# Editing a minibinder against ribonuclease VapC

The target is ribonuclease VapC from Asticcacaulis. Its site is largely helical, with hydrophobic side chains bordered by polar residues and loops.

Target sequence: MMVIDSSALIALVQKEVTAEACTAAIAAADRLFLSAAVLAEVSVVAGHRGFLPQLQVLMNQMDIEVIPVDEHTAELVTAAYMVWGKGRHKAGLNLMDCFSYVTAKSLDCPLLFVGNDFSQTDIVSAL

The starting binder has 63 residues and meets the site with two helices.

Starting sequence: MRESRSRRAERRFAIIALVVYLDELMDALFPPTMSREEKLRELSFYFNRYGPEALFELFRRAR

Backbone model:
């Protein structure tokens, strides 16, 4: 099981240096998860940068399970932000990062991410 | 079970490669006189008919 952050999908589609490592992790995982909030974030980025059709193919063809956002999720995201958020912790998570964080912690599985956003938290990296 | 896991990984590699290397794929498989729209339509037909693994194999052989 593995949760995907938007940073990994962007790195993969835009052929960043970590794209091969992200590809291998995605290919090897049994189940793939993505927060609905993070899907909205990456879809807006994809539309703006012109790769929305590519993202839609990935979502449709790799059986990525989308995790809905309900009131309980919002409570968990708020609590995560108060611990790890910008201005509160050196990890400096933004609000969208907290949706990926909460999804991975709630499912008790690694998060696939690129960059330093989560490295200062207790999240388990999928890489 | 190992064959099922191996086939899933192969399928995912093919899908990712086709998405990431779409322009290179179109250049390898179609003449430059075809429009981008025509190339995408033909790729969509092939993908839906034969699947991503077969399309990626065609790409690999055309390179």
């Amino acid at each position: 099981m593995m949760v995907i952050d938007s940073s990994a999908l962007i790195a993969l589609v835009q052929k960043e240096v970590t794209a091969e490592a992200c590809t291998a992790a995605i290919a090897a995982a049994d189940r793939l998860f993505l927060s609905a909030a993070v899907l909205a974030e990456v879809s807006v980025v994809a539309g703006h940068r012109g790769f929305l059709p590519q993202l839609q193919v990935l979502m449709n063809q790799m059986d990525i399970e989308v995790i809905p956002v309900d009131e309980h999720t919002a409570e968990l995201v708020t609590a995560a932000y108060m611990v790890w958020g910008k201005g509160r912790h050196k990890a400096g998570l933004n609000l969208m990062d907290c949706f990926s964080y909460v999804t991975a912690k709630s499912l008790d599985c690694p998060l696939l991410f690129v960059g330093n956003d989560f490295s200062q938290t207790d999240i388990v990296s999928a890489l | 079970m190992r064959e099922s896991r191996s086939r899933r990984a192969e399928r995912r590699f093919a899908i990712i490669a086709l998405v990431v290397y779409l322009d290179e794929l179109m250049d390898a498989l179609f003449p430059p006189t075809m429009s981008r729209e025509e190339k995408l339509r033909e790729l969509s037909f092939y993908f839906n008919r034969y699947g991503p693994e077969a399309l990626f194999e065609l790409f690999r052989r055309a390179r």

All structures and outcomes here are computed predictions, untested by experiment. Each mutant edits the binder and is built from, and compared with, the best design so far.

## Val19Met

Problem: True or false: would Val19Met cost the binder some binding?

Solution: True, a loss is predicted. Val19, on the first helix, rests against target Gln54, Val57 and Leu58. The mutant cannot be placed reliably, perhaps because methionine is too long for this spot.

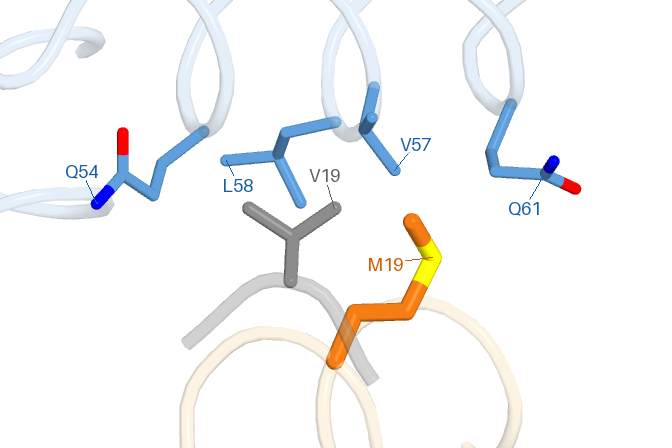
Val19Met beside target Gln54, Val57, Leu58 and Gln61, with the old side chain gray, the new orange and target residues blue. Only one of the repeated predictions is pictured each time, with dashes for its possible hydrogen bonds; the text goes by what most predictions agree on, which may be fewer bonds.

## Leu25Val

Problem: If Leu25Val were made, would the binder lose grip?

Solution: No, its predicted grip tightens, and the edit is kept. Neither side chain at this first-helix position steadily touches the target, so contacts do not explain the gain.

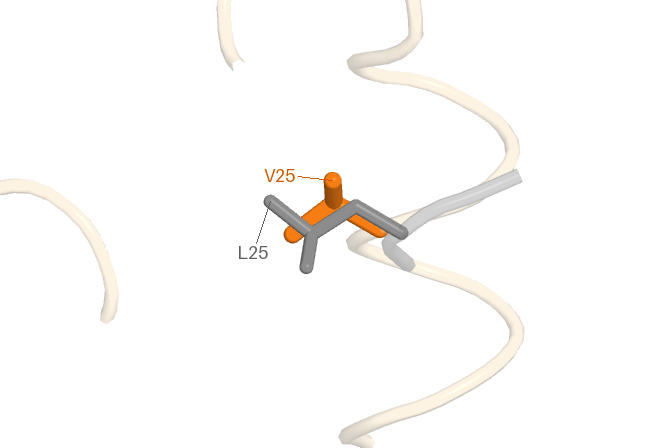
Leu25Val, with no target residue close enough to draw.

## Phe47His

Problem: Assuming Phe47His were built, would it beat the best design so far?

Solution: Probably not; it is predicted to fall short. Phe47, on the second helix, leans on target Gln61. Histidine loses that contact, and binder Arg11 loses its hydrogen bond to the same glutamine. A smaller, more polar ring may cover it poorly.

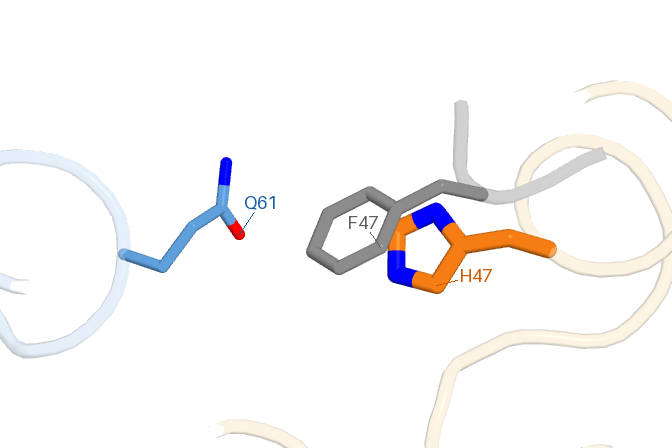
Phe47His beside target Gln61.

## Glu24Met

Problem: Does Glu24Met leave binding better or worse?

Solution: Far worse, by prediction. Glu24, on the first helix, forms a salt bridge with target Lys15, and the mutant has no dependable placement. Losing the charge pair may unsettle this design.

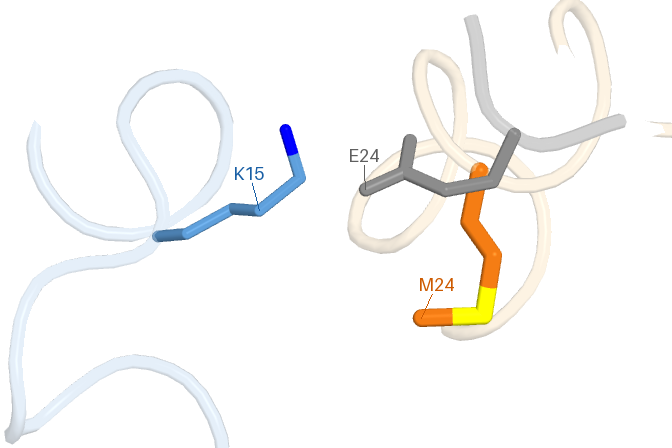
Glu24Met beside target Lys15.

## Arg12Leu

Problem: Does Arg12Leu undermine what the binder already does well?

Solution: Yes, predicted binding falls sharply. Arg12, on the first helix, hydrogen-bonds to the backbone of target Ile26 and Ala29 while lying against Ile26, Ala27, Leu32 and Met62. Leucine's side chain cannot make those bonds, which may explain the mutant's uncertain placement.

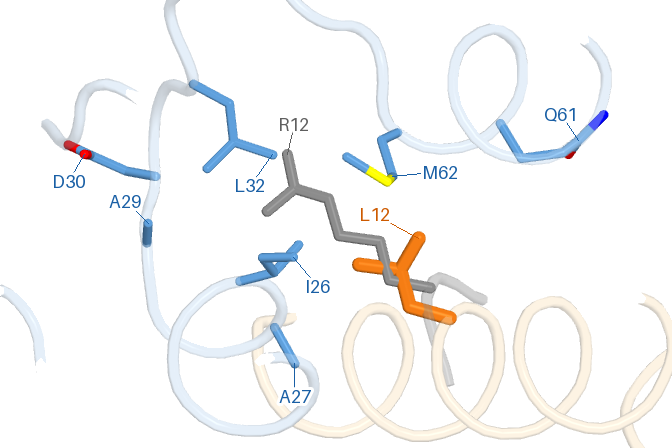
Arg12Leu among target Ile26, Ala29, Leu32 and Met62.

## Val19Asn

Problem: True or false: would Val19Asn weaken binding?

Solution: True, modelled binding weakens. Asparagine only grazes target Val57, Leu58 and Gln61. The binder shifts, gaining some contacts, but its Arg8 and Ala9 let go of target Ala27, Ala29 and Asp30. A polar amide seems a poor substitute for valine on this greasy patch.

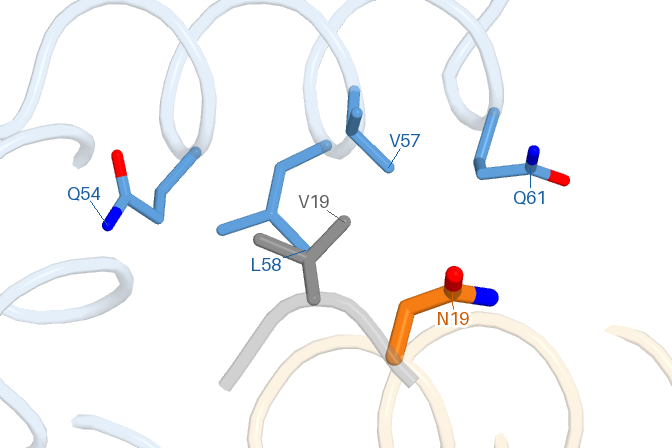
Val19Asn beside target Gln54, Val57, Leu58 and Gln61.

## Ile16Thr

Problem: If Ile16Thr were made, would the grip loosen?

Solution: Yes, greatly, in the prediction. Threonine keeps this first-helix position's contacts with target Leu12, Thr23 and Met62, so the likely cost is a hydroxyl in hydrophobic surroundings. Binder Val20 also loses its backbone hydrogen bond to target Lys15.

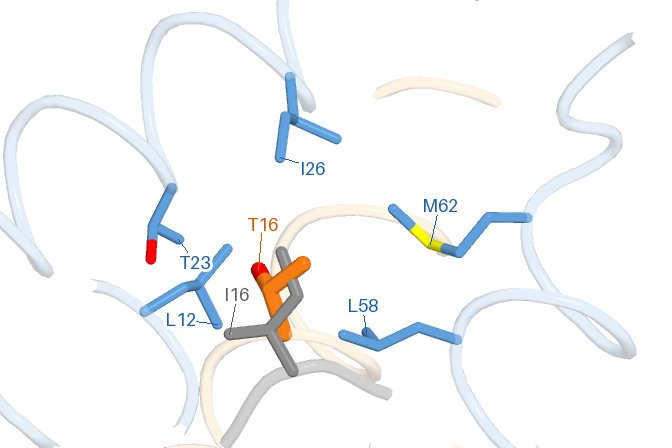
Ile16Thr among target Leu12, Thr23 and Met62.

## Arg12Lys

Problem: Assuming Arg12Lys were built, would it outdo the best design so far?

Solution: Probably not; it is predicted to fall far short. Lysine keeps the charge, yet no trustworthy arrangement emerges. Arginine's branched tip, able to bond several target backbone oxygens at once, probably matters beyond its charge.

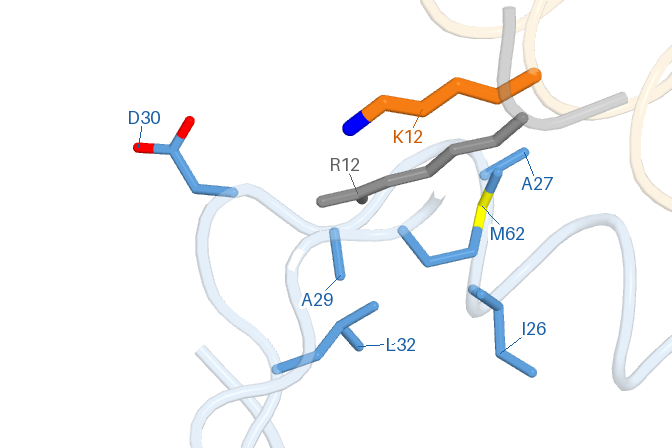
Arg12Lys among target Ile26, Ala29, Leu32 and Met62.

## Val19Leu

Problem: Is binding better or worse with Val19Leu?

Solution: Worse, as computed. Leucine keeps target Val57 and Leu58 but trades Gln54 for Gln61. Despite new contacts elsewhere, binder Arg8 and Ala9 lose theirs. Hydrophobicity alone seems insufficient without valine's compact shape.

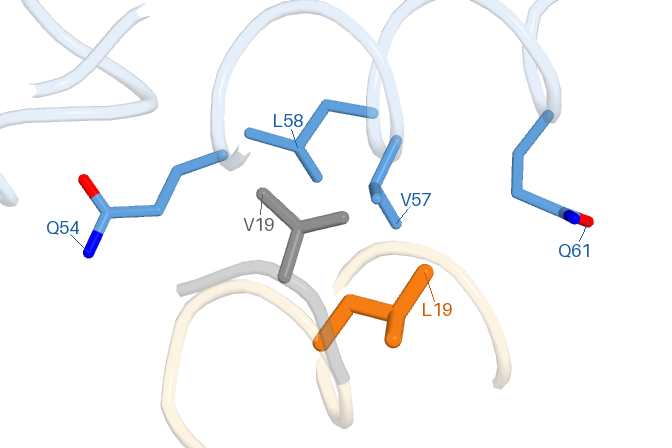
Val19Leu beside target Gln54, Val57, Leu58 and Gln61.

## Leu22Gln

Problem: Does Leu22Gln undermine the best design so far?

Solution: Yes, predicted binding drops. Leu22, on the first helix, brushes target Gln54, whereas glutamine finds no steady partner. Binder Phe47 leaves target Gln61, and binder Arg11 switches to that residue's backbone and to target Asp63. The cost may be indirect.

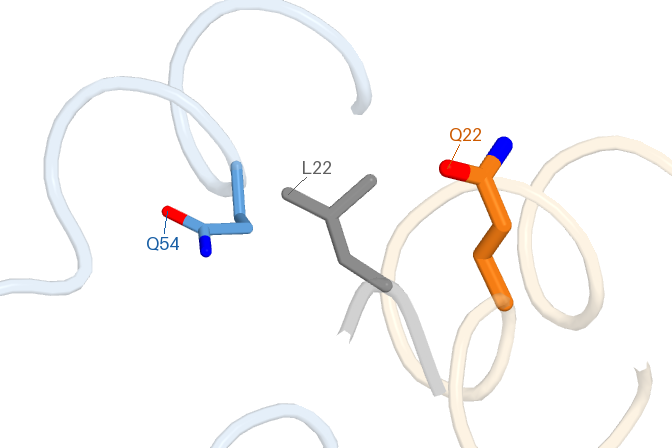
Leu22Gln beside target Gln54.

## Ile15Thr

Problem: True or false: would Ile15Thr sacrifice some binding?

Solution: True, a loss is expected. Ile15, on the first helix, touches target Gln61 and Met62; threonine reaches only Gln61. Binder Arg8 and Arg11 also lose hydrogen bonds, suggesting that isoleucine's hydrophobic bulk helps seat the helix.

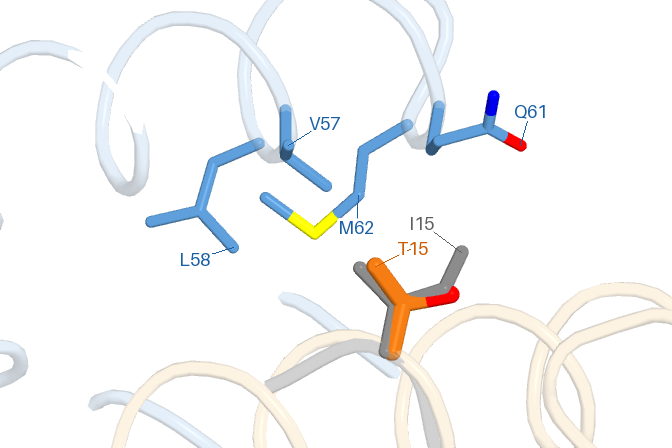
Ile15Thr beside target Val57, Leu58, Gln61 and Met62.

## Arg12Phe and Phe13Tyr

Problem: If Arg12Phe and Phe13Tyr were made together, would the binder lose grip?

Solution: Yes, its predicted grip loosens greatly. Phenylalanine cannot supply arginine's hydrogen bonds, and tyrosine adds a hydroxyl to a ring that rests on target Thr23 and Ala27. Placement becomes unreliable. The other Arg12 mutants suggest that losing arginine is enough, while tyrosine's effect is unknown.

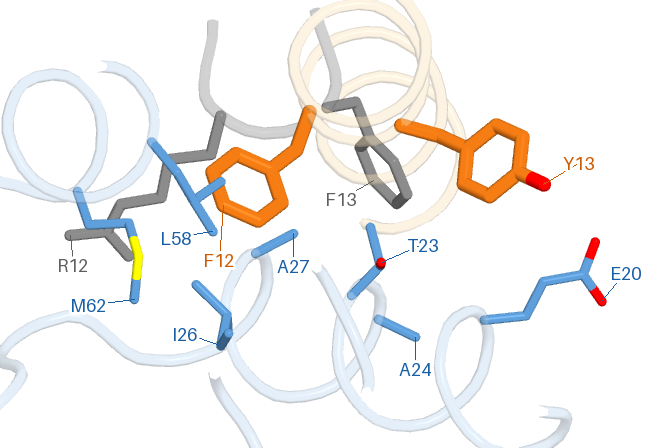
Arg12Phe and Phe13Tyr near target Thr23, Ile26, Ala27 and Met62.

## Val20Thr and Phe47Leu

Problem: Assuming a mutant with Val20Thr and Phe47Leu were built, would it beat the best design so far?

Solution: Most likely, yes; predicted binding improves, and both edits are kept. Thr20, on the first helix, retains the backbone hydrogen bond to target Lys15 but leaves target Leu12. Leu47 still covers target Gln61.

Binder Leu22 now meets target Pro53 and Gln54, and binder Leu40 also reaches Pro53. This packing may outweigh the losses, which include the binder's Glu24 salt bridge and Arg11 hydrogen bond. Neither edit can be credited alone.

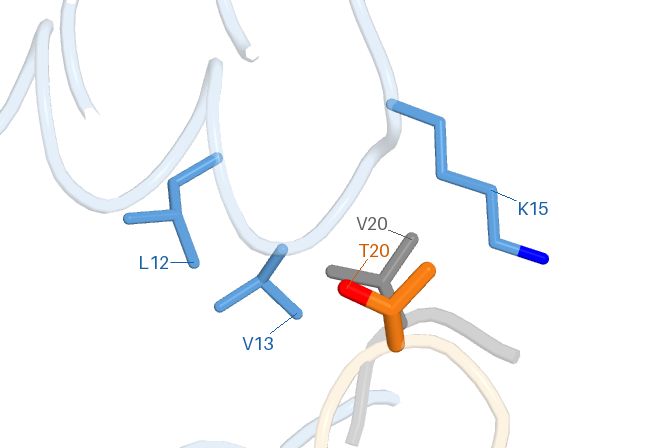
Val20Thr beside target Leu12, Val13 and Lys15.

## Asn48Tyr

Problem: Does Asn48Tyr leave binding better or worse?

Solution: Much worse, as modelled. Asn48, on the second helix, hydrogen-bonds to target Gln61. Tyrosine makes no lasting contact, probably being too bulky to take the short amide's place.

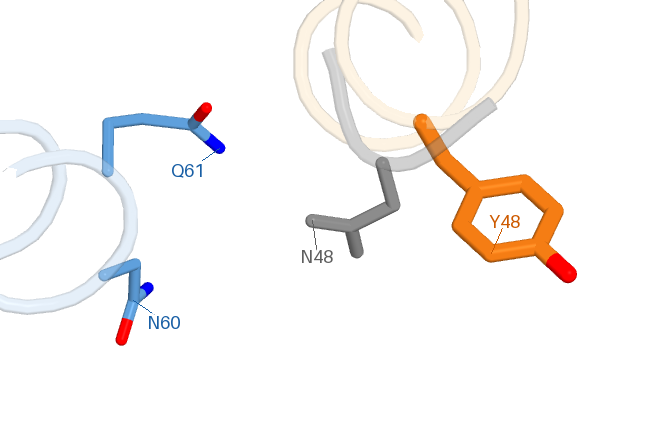
Asn48Tyr beside target Asn60 and Gln61.

## Asn48Asp

Problem: Does Asn48Asp undermine what the binder does well?

Solution: No, it is predicted to keep pace, though it is not adopted. Aspartate loses the hydrogen bond and only skims target Asn60 and Gln61. Small size and polarity may therefore matter more than that bond.

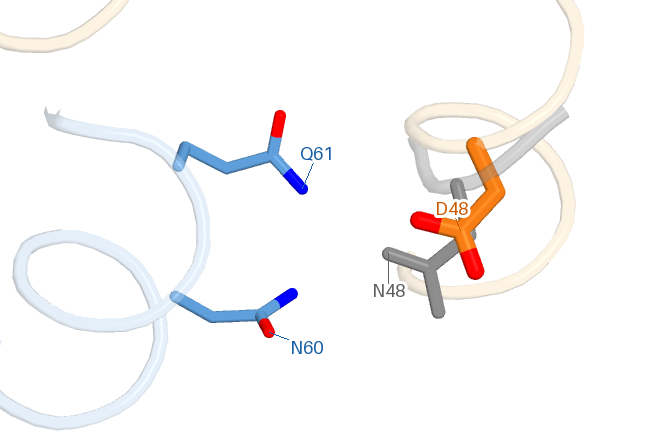
Asn48Asp beside target Asn60 and Gln61.

## Leu47Val

Problem: True or false: would Leu47Val cost some binding?

Solution: True, computed binding declines. Both residues touch target Gln61, so the contacts offer no clear explanation. Shorter valine may cover it less well, or suit the helix less.

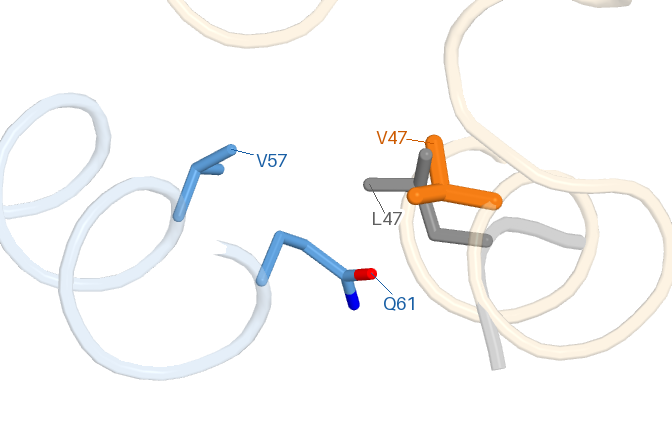
Leu47Val beside target Val57 and Gln61.

## Arg36Ala and Ser44His

Problem: If Arg36Ala and Ser44His were made, would the grip loosen?

Solution: No, it is predicted to tighten, and both second-helix edits are kept. Alanine gives up arginine's faint contact with target Pro53 and Gln54. Where serine has no steady partner, His44 lies against target Val57 and Asn60 and hydrogen-bonds to the latter. That reach plausibly helps, but the edits are not tested separately.

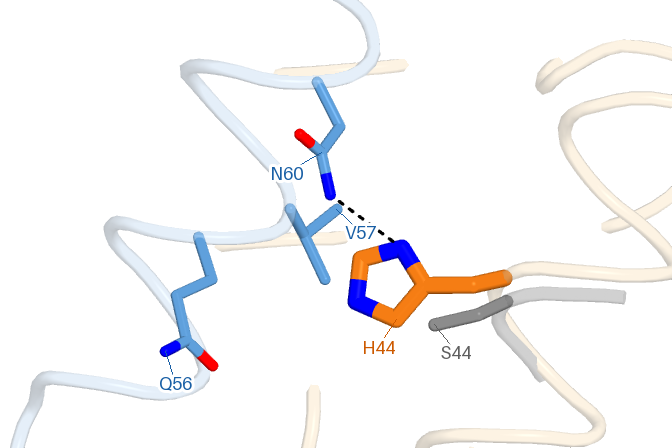
Ser44His beside target Gln56, Val57 and Asn60.

## Arg11Asn and Ile16Val

Problem: Assuming Arg11Asn and Ile16Val were combined, would they beat the best design so far?

Solution: Probably not; predicted binding falls far short. On the first helix, Asn11 gives up arginine's salt bridge to target Asp63, and Val16 no longer reaches target Met62. Binder Arg12 also loses its bridge to Asp63. Either shortened side chain, or both, could be responsible.

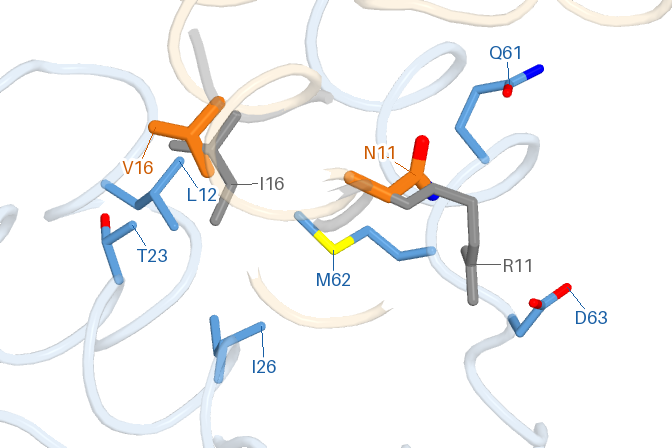
Arg11Asn and Ile16Val near target Leu12, Thr23, Gln61, Met62 and Asp63.

## Tyr21Asn

Problem: Is binding better or worse with Tyr21Asn?

Solution: Better, by prediction, and the edit is kept. Tyr21, on the first helix, has no steady target contact at this stage. Asparagine lightly touches target Lys15, and binder Thr20 gains contact with target Leu12. Removing the bulky ring may let the helix settle.

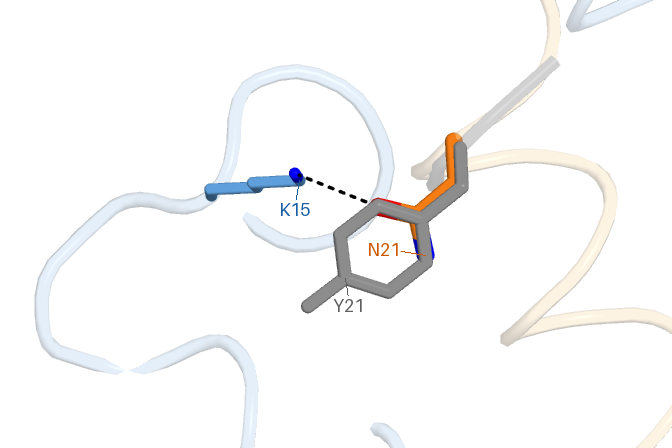
Tyr21Asn beside target Lys15.

## The resulting design

The best design overall carries Val20Thr, Tyr21Asn, Leu25Val, Arg36Ala, Ser44His and Phe47Leu. It is predicted to bind far better than the start, with a confidently modelled interface.

Final sequence: MRESRSRRAERRFAIIALVTNLDEVMDALFPPTMSAEEKLRELHFYLNRYGPEALFELFRRAR

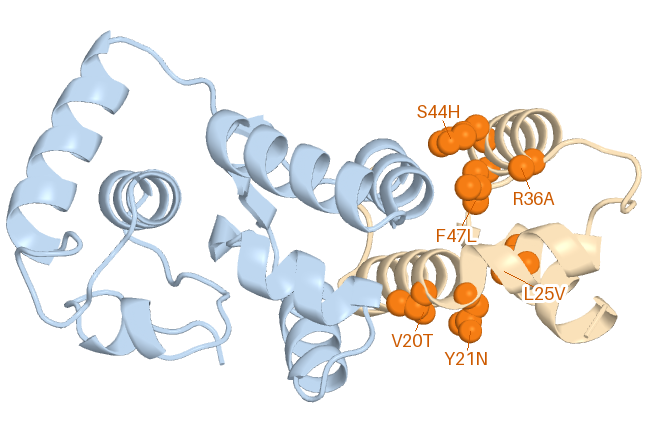
The final complex, with the target pale blue, the binder pale orange and changed side chains as orange spheres.

## What this target wants from a binder

The predictions favor a first helix anchored by Arg12, which bonds to the backbone of target Ile26, Ala29 and Asp30 and, along with binder Arg11, pairs with target Asp63. Beside it they favor branched hydrophobic side chains: binder Ile15 and Ile16 around target Met62, and compact Val19 against target Val57 and Leu58. Near target Lys15, the favored binder has Thr20, making a backbone hydrogen bond, and a small polar Asn21.

On the second helix, the favored combination is His44 reaching target Val57 and Asn60, Leu47 covering target Gln61, and a short polar residue at binder position 48.

In the binder, the predictions argue against replacing Arg12, even with lysine, putting polar residues at 15, 16, 19 or 22, or enlarging Val19. They also disfavor histidine or valine at 47, tyrosine at 48, and methionine at 24, although the Glu24 salt bridge itself appears dispensable in later designs.